Engineer: A lysine on one of the target's helices sits in a site built from helices, strands and loops. The target is a DUF6883 domain-containing protein from Actinoplanes, and the design is a 69-residue minibinder.

Target: MDAAHDRVDEKFRTARADPTAGAGEGGAPVAVPAPPDFRDAEIDSNKITAYAMNPDHPVGKNKYRVIHSATGLEPGDAALVEQQIRDGIAQGTPILAKPDEYGQRWGVNVPLTGPRGTIIVRTAWIVDVGSTTPRLVTISFPKE

Starting binder: DRREIREILEDIFATARNGNKEEAALLLASLAKYVGELPRYLSYFLASPSSDKREKYRKEVERKFRELQ

Modelled complex:
């Protein structure tokens, strides 16, 4: 999954080729970045209320249809969706994604549950360059 | 508005990175009703056989979007 993001390797390869890393050559393989602390993760509620849970949004309706069909969650449940994302990232395993010029990216699979059932969604996050706090990029639906 | 389109582009890029190009294509089809040239470059992005080419087209989409602002 994360291998599909080869573009971010430019920054990783540059960091791996860092001259100071060469000074530590004898003991240190290139480390995988530590996951950020998702307890303080930033969620712009409009990405849920105005987009992913909004059937009247011309593009976001594509996300709403999948969530509603699988779970029965309705637009009025946007706050519940946000809370389930927060609960899910607190318990889920961050999946490293390839960084790019904007920052380090992560995915966390989380359950969304409503009266019709549960769907596992992939929440996509970025820690912007210069930040330590992940912010929500989007909710997507992995094929598997 | 421009902020909304930027968020849609970010969603398309992130959705495709998560390995669901079919979902990203649906988002693209819905976006095409708003913009002229961007859908062509996004189609190149989604059809690209390697992540190197996907990154190239992502940067081209962002450049074209900045030119429209």
């Amino acid at each position: 999954m994360d291998a599909a993001h080869d573009r971010v390797d430019e920054k990783f390869r540059t960091a791996r080729a860092d001259p100071t890393a060469g000074a530590g050559e004898g003991g240190a393989p290139v480390a995988v970045p530590a996951p950020p602390d998702f307890r303080d993760a930033e969620i712009d509620s409009n990405k849920i209320t105005a987009y992913a849970m909004n059937p009247d949004h011309p593009v976001g309706k594509n996300k709403y249809r999948v969530i509603h069909s699988a779970t029965g969650l309705e637009p009025g449940d946007a706050a519940l969706v946000e809370q389930q994302i927060r609960d899910g990232i607190a318990q889920g395993t961050p999946i490293l994604a390839k960084p790019d010029e904007y920052g380090q990216r992560w995915g966390v699979n989380v359950p969304l549950t409503g009266p019709r059932g549960t769907i596992i969604v992939r929440t996509a996050w970025i820690v912007d360059v210069g930040s330590t706090t992940p912010r929500l990029v989007t909710i997507s639906f992995p094929k598997e | 508005d421009r902020r909304e389109i930027r968020e849609i582009l970010e969603d398309i890029f992130a959705t495709a990175r998560n390995g669901n190009k079919e979902e990203a294509a649906l988002l693209l089809a819905s976006l095409a009703k708003y913009v002229g040239e961007l859908p062509r470059y996004l189609s190149y992005f989604l059809a690209s056989p390697s992540s190197d080419k996907r990154e190239k087209y992502r940067k081209e989409v962002e450049r074209k979007f900045r030119e429209l602002q």

How does the binder meet that lysine?

Analyst: It is the target's Lys63, which forms salt bridges with the binder's Asp11 and Glu23. All structures and binding outcomes here are computed, not measured. Each candidate is compared with the incumbent, the best design so far.

Engineer: Take the binder's Glu62 to Gln. On helix 4, the glutamate hydrogen-bonds to and rests against the target's Tyr102, near the like-charged Glu101.

Analyst: Predicted affinity decreases. Glutamine only grazes Tyr102, although the binder's Glu22 gains a salt bridge to the target's Lys143. Holding the tyrosine seems to matter more than relieving the repulsion.

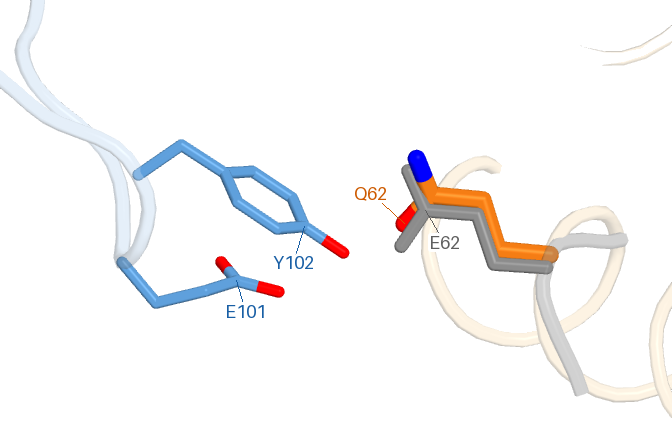
Glu62 to Gln beside Glu101 and Tyr102, with the old side chain gray, the new one orange and target residues blue. Each close-up shows one of several predicted models, with close polar atoms joined by dashes; the text follows the consensus of the predictions, so the two can differ.

Engineer: What about Leu27 to Phe? This helix 2 leucine nestles against the target's Val59, Asn62 and Lys63.

Analyst: There is a large decrease in predicted affinity. No reliable binding pose emerges, perhaps because a rigid ring cannot fit the space that leucine fills.

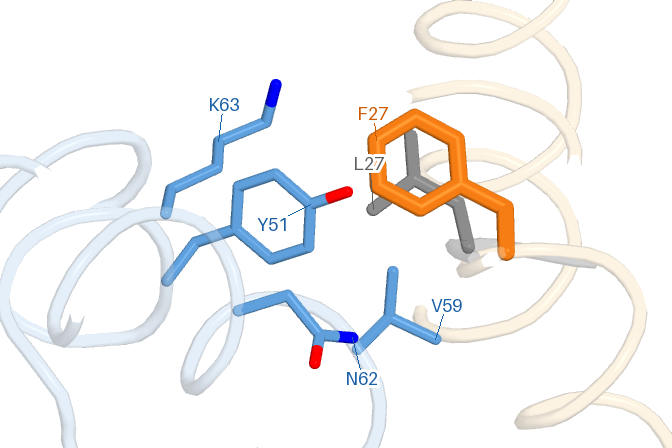
Leu27 to Phe with the target's Tyr51, Val59, Asn62 and Lys63.

Engineer: And Glu23 to Lys, also on helix 2? Besides pairing with Lys63, the glutamate lies against the target's Ser140 and Phe141 and hydrogen-bonds to the Phe141 backbone.

Analyst: Predicted affinity decreases sharply, and the binder's placement becomes uncertain. Lysine would bring positive charge toward Lys63 and could not accept the backbone hydrogen bond.

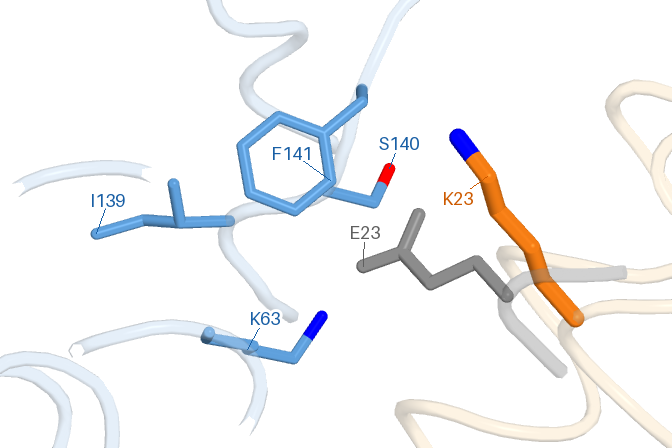
Glu23 to Lys with the target's Lys63, Ser140 and Phe141.

Engineer: How does Glu23 to Leu fare, putting a hydrophobic side chain among those same neighbours?

Analyst: It brings a steep decrease in predicted affinity, again without a dependable pose. Charge reversal is therefore unlikely to be the whole explanation, and hydrophobic bulk seems no substitute for the polar bonds.

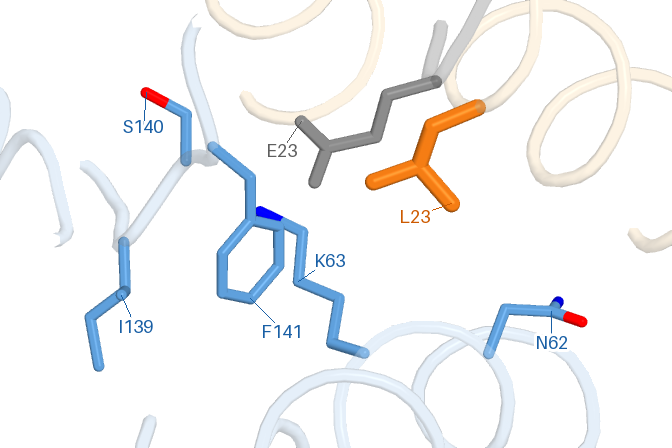
Glu23 to Leu with the target's Asn62, Lys63, Ser140 and Phe141.

Engineer: Then Glu23 to Ala, trimming that side chain to a methyl group?

Analyst: Predicted affinity decreases greatly, and the pose is unresolved. Alanine is too small to crowd anything, so the likeliest cause for all three replacements is the missing carboxylate, which links Lys63 to the Phe141 backbone.

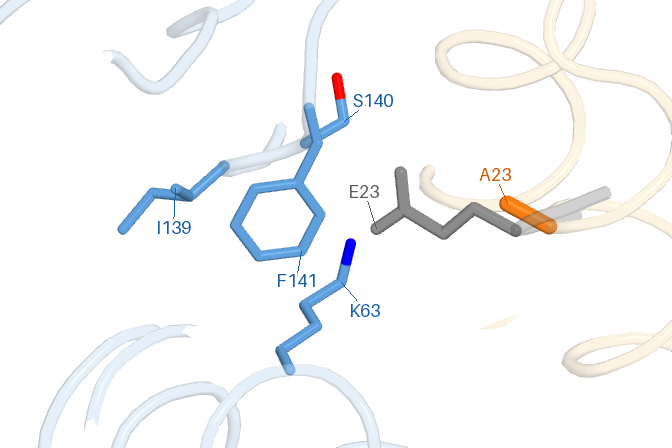
Glu23 to Ala with the target's Lys63, Ser140 and Phe141.

Engineer: On helix 1, Glu7 sits near the target's Asp44, another negative charge. What does Glu7 to Met do?

Analyst: Predicted affinity increases, and this candidate becomes the incumbent. Methionine settles against the target's Lys47 and Tyr51, and the Glu22 bridge to Lys143 appears here too. A flexible nonpolar chain probably suits the tyrosine ring and lysine's hydrocarbon stem while removing the repulsion.

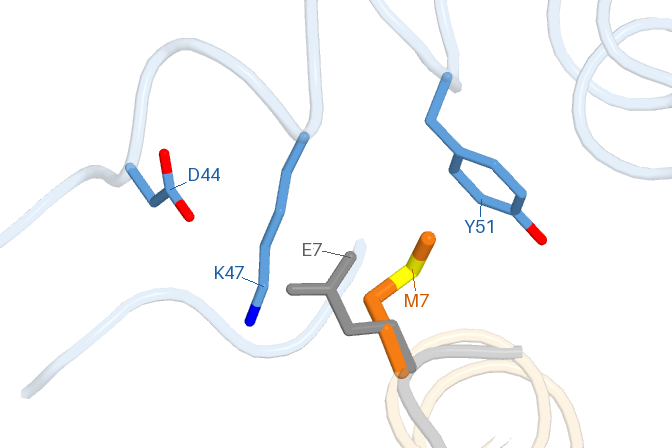
Glu7 to Met with the target's Asp44, Lys47 and Tyr51.

Engineer: What of Phe65 to Trp? This helix 4 phenylalanine has no lasting contact with the target.

Analyst: Predicted affinity is essentially unchanged, so the incumbent stays. Tryptophan also remains off the interface. Contacts elsewhere reshuffle with no apparent net benefit: the binder's Lys59, for instance, takes over from Arg58 in pairing with the target's Glu101.

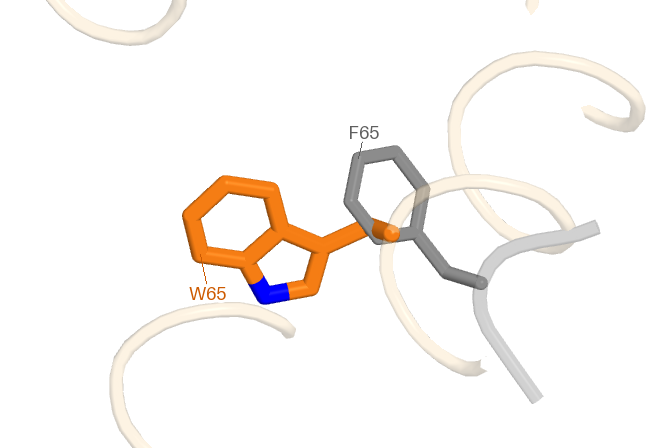
Phe65 to Trp, with no target residue near enough to draw.

Engineer: And Arg6 to Phe? The arginine is on helix 1 but does not consistently reach the target.

Analyst: That decreases predicted affinity. Phenylalanine makes no regular contact either, so the interface offers no explanation. An exposed hydrophobic ring may suit this helix less well than arginine.

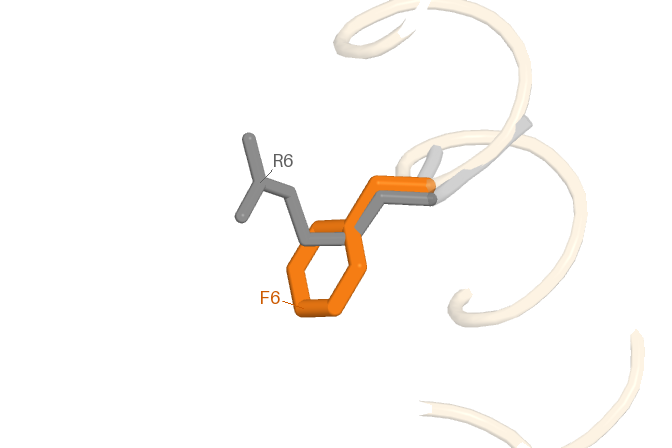
Arg6 to Phe, with no target residue within drawing range.

Engineer: Consider Glu10 to Ala together with Ala14 to Ile, both on helix 1. Glu10 forms a salt bridge with the target's Arg135, while Ala14 brushes its Ala124, Val137 and Thr138.

Analyst: The decrease in predicted affinity is large. Ala10 only skims Val137, Ile14 presses against Thr138, and the binder shifts, with its Arg17 losing the target's Asp100 and Arg105. The missing bridge, the added bulk or both could be responsible.

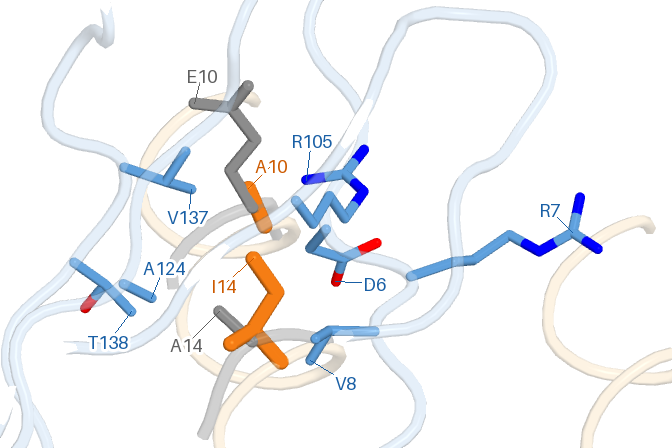
Glu10 to Ala and Ala14 to Ile with target residues including Arg105, Ala124, Val137 and Thr138.

Engineer: How about Glu10 to Pro with Thr15 to Ile? Glu10 has that Arg135 bridge, and Thr15 hydrogen-bonds to Lys63 and leans on Ser140.

Analyst: Predicted affinity decreases markedly, with no trustworthy pose. Proline could distort helix 1 as well as removing the bridge, and isoleucine lacks threonine's hydroxyl. This candidate cannot separate those effects.

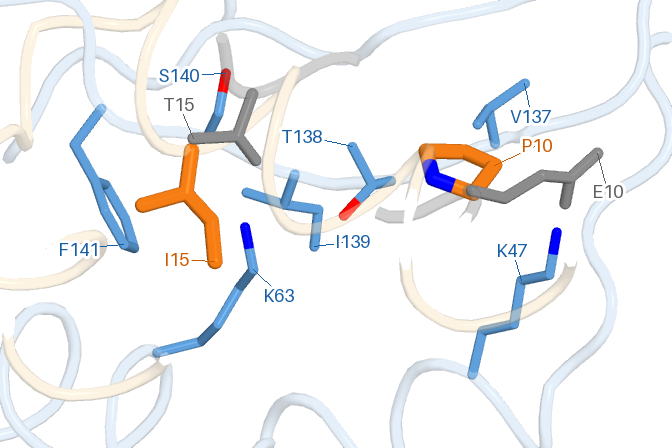
Glu10 to Pro and Thr15 to Ile, overlaid on the earlier design's pose, with target residues including Lys47, Lys63 and Ser140.

Engineer: Asn18, on helix 1, touches the target's Arg122 and hydrogen-bonds to Ser140. What happens with Asn18 to Leu?

Analyst: A decrease in predicted affinity follows. Leucine keeps the Arg122 contact but loses the hydrogen bond. Glu23 gains a bond to Ser140, while Thr15 loses touch with that serine. Leucine seemingly adds too little packing to repay the losses.

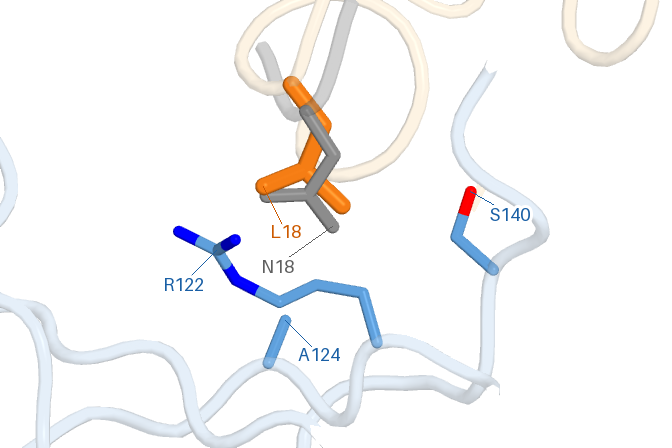
Asn18 to Leu with the target's Arg122, Ala124 and Ser140.

Engineer: And Asp11 to Trp? From helix 1, the aspartate pairs with Lys63 and both contacts and hydrogen-bonds to the target's Tyr51 and Thr138.

Analyst: Predicted affinity decreases heavily, and the complex has no convincing arrangement. A bulky indole probably cannot fit this polar niche or reproduce the carboxylate's bonds.

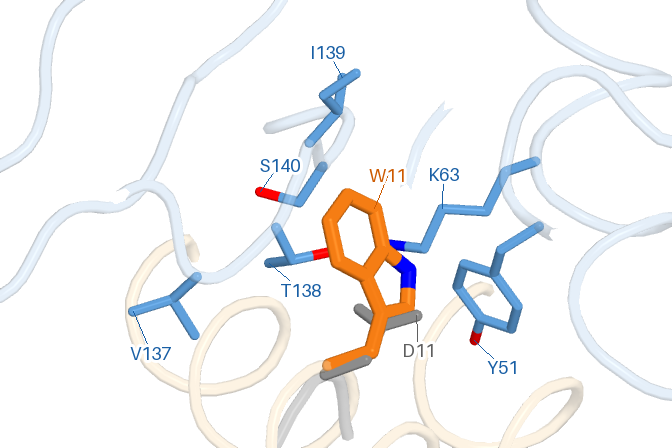
Asp11 to Trp, overlaid on the earlier design's pose, with target residues including Tyr51, Lys63 and Thr138.

Engineer: What about Arg2 to Lys on helix 1, with Gly36 to Pro in a loop? Neither original residue keeps up contact with the target.

Analyst: Together they increase predicted affinity and join Met7 in the incumbent. Neither new residue engages the target, so contacts do not explain the gain. Proline might stiffen the loop, but neither replacement can be credited alone.

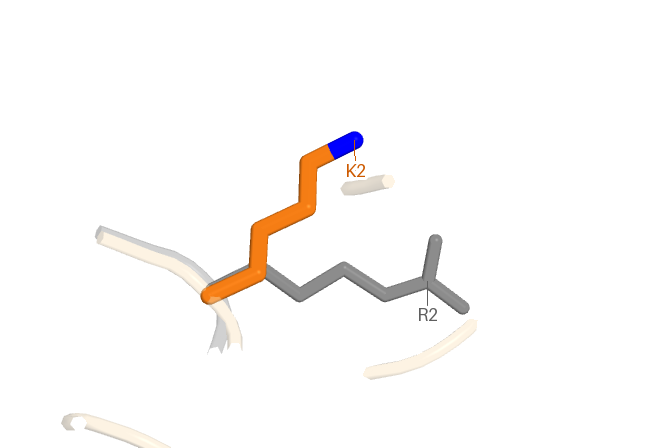
Arg2 to Lys, with no target residue close enough to show.

Engineer: Take Asn18 to Met, at the asparagine that meets Arg122 and bonds to Ser140.

Analyst: Predicted affinity holds about level, and Asn18 stays. Methionine spreads across the target's Arg122, Ala124 and Ser140, which may offset the lost hydrogen bond better than leucine does. Other contacts shift too: the binder's Asn20 trades its bond to the Phe141 backbone for one to Ser140, and Glu10 gains a bridge to Lys47.

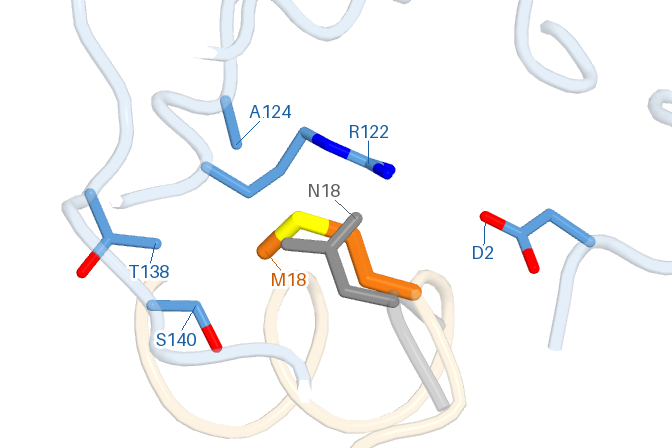
Asn18 to Met with target residues including Arg122, Ala124 and Ser140.

Engineer: And Glu62 to Phe, where the glutamate holds Tyr102 despite neighbouring Glu101?

Analyst: Here predicted affinity decreases. The ring makes only glancing contact with Tyr102. Like glutamine, it gives up the hydrogen bond and close fit, which probably outweigh the charge penalty.

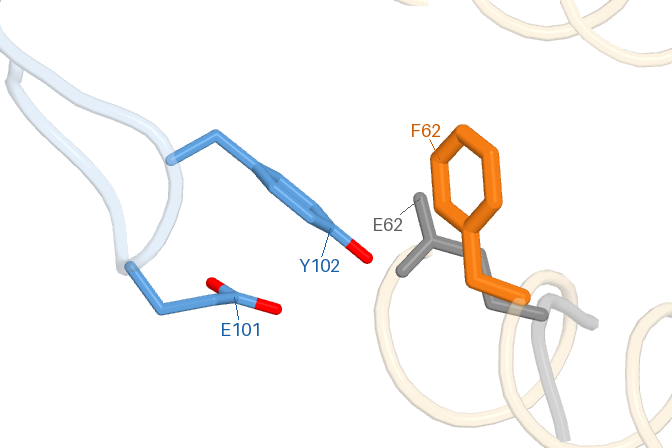
Glu62 to Phe with the target's Glu101 and Tyr102.

Engineer: What does Phe65 to Trp do in the present incumbent? The phenylalanine still sits clear of the target.

Analyst: This time predicted affinity increases, and the replacement is kept. Tryptophan has no persistent target contact, so the interface does not explain it. The background now includes Lys2 and Pro36, which could matter, though so could variation between predictions.

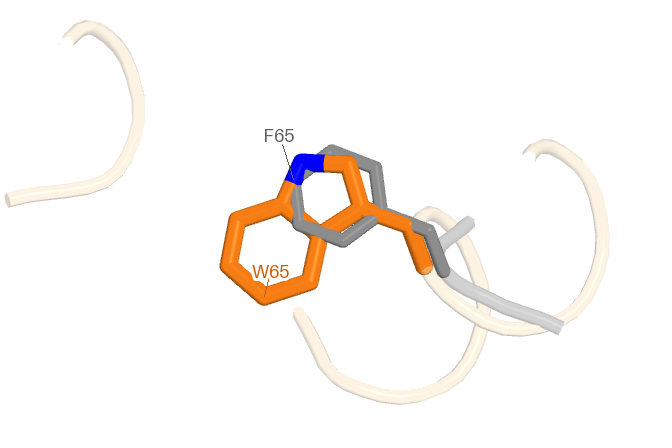
Phe65 to Trp, with no target residue near enough to appear.

Engineer: Which design is best overall?

Analyst: The one combining Arg2 to Lys, Glu7 to Met, Gly36 to Pro and Phe65 to Trp. Its predicted affinity is far above the start's, and its interface is modelled with confidence.

Final binder: DKREIRMILEDIFATARNGNKEEAALLLASLAKYVPELPRYLSYFLASPSSDKREKYRKEVERKWRELQ

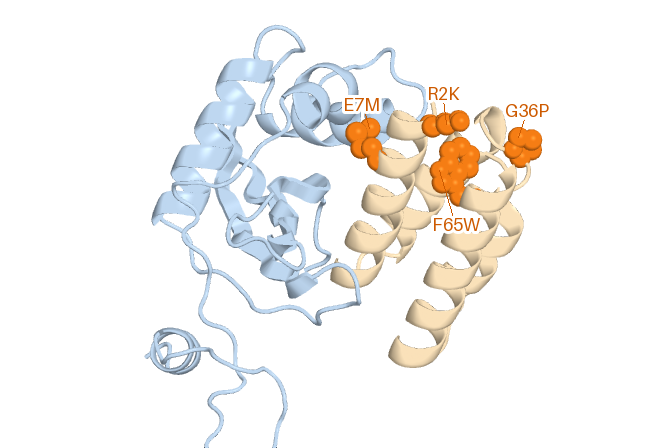
The whole final complex, with the target pale blue, the binder pale orange and side chains that differ from the start as orange spheres.

Engineer: What does this target want from a binder?

Analyst: The predictions favor carboxylates at binder positions 11 and 23, both pairing with the target's Lys63, with Asp11 also bonding to Tyr51 and Thr138, and Glu23 to the Phe141 backbone. They favor leucine at 27 against Val59, a flexible nonpolar chain at 7 against Lys47 and Tyr51, and glutamate at 62 for Tyr102. Position 18 takes a hydrogen-bonding asparagine or, about equally, methionine. Glu10, Ala14 and Thr15 seem worth keeping, though the evidence comes only from paired replacements.

Away from the interface, the predictions favor Lys2 with Pro36, and Trp65 alongside them, for unclear reasons. They argue against aromatic rings at 6, 11, 27 and 62, leucine at 18, and above all giving up either acid beside the target's Lys63.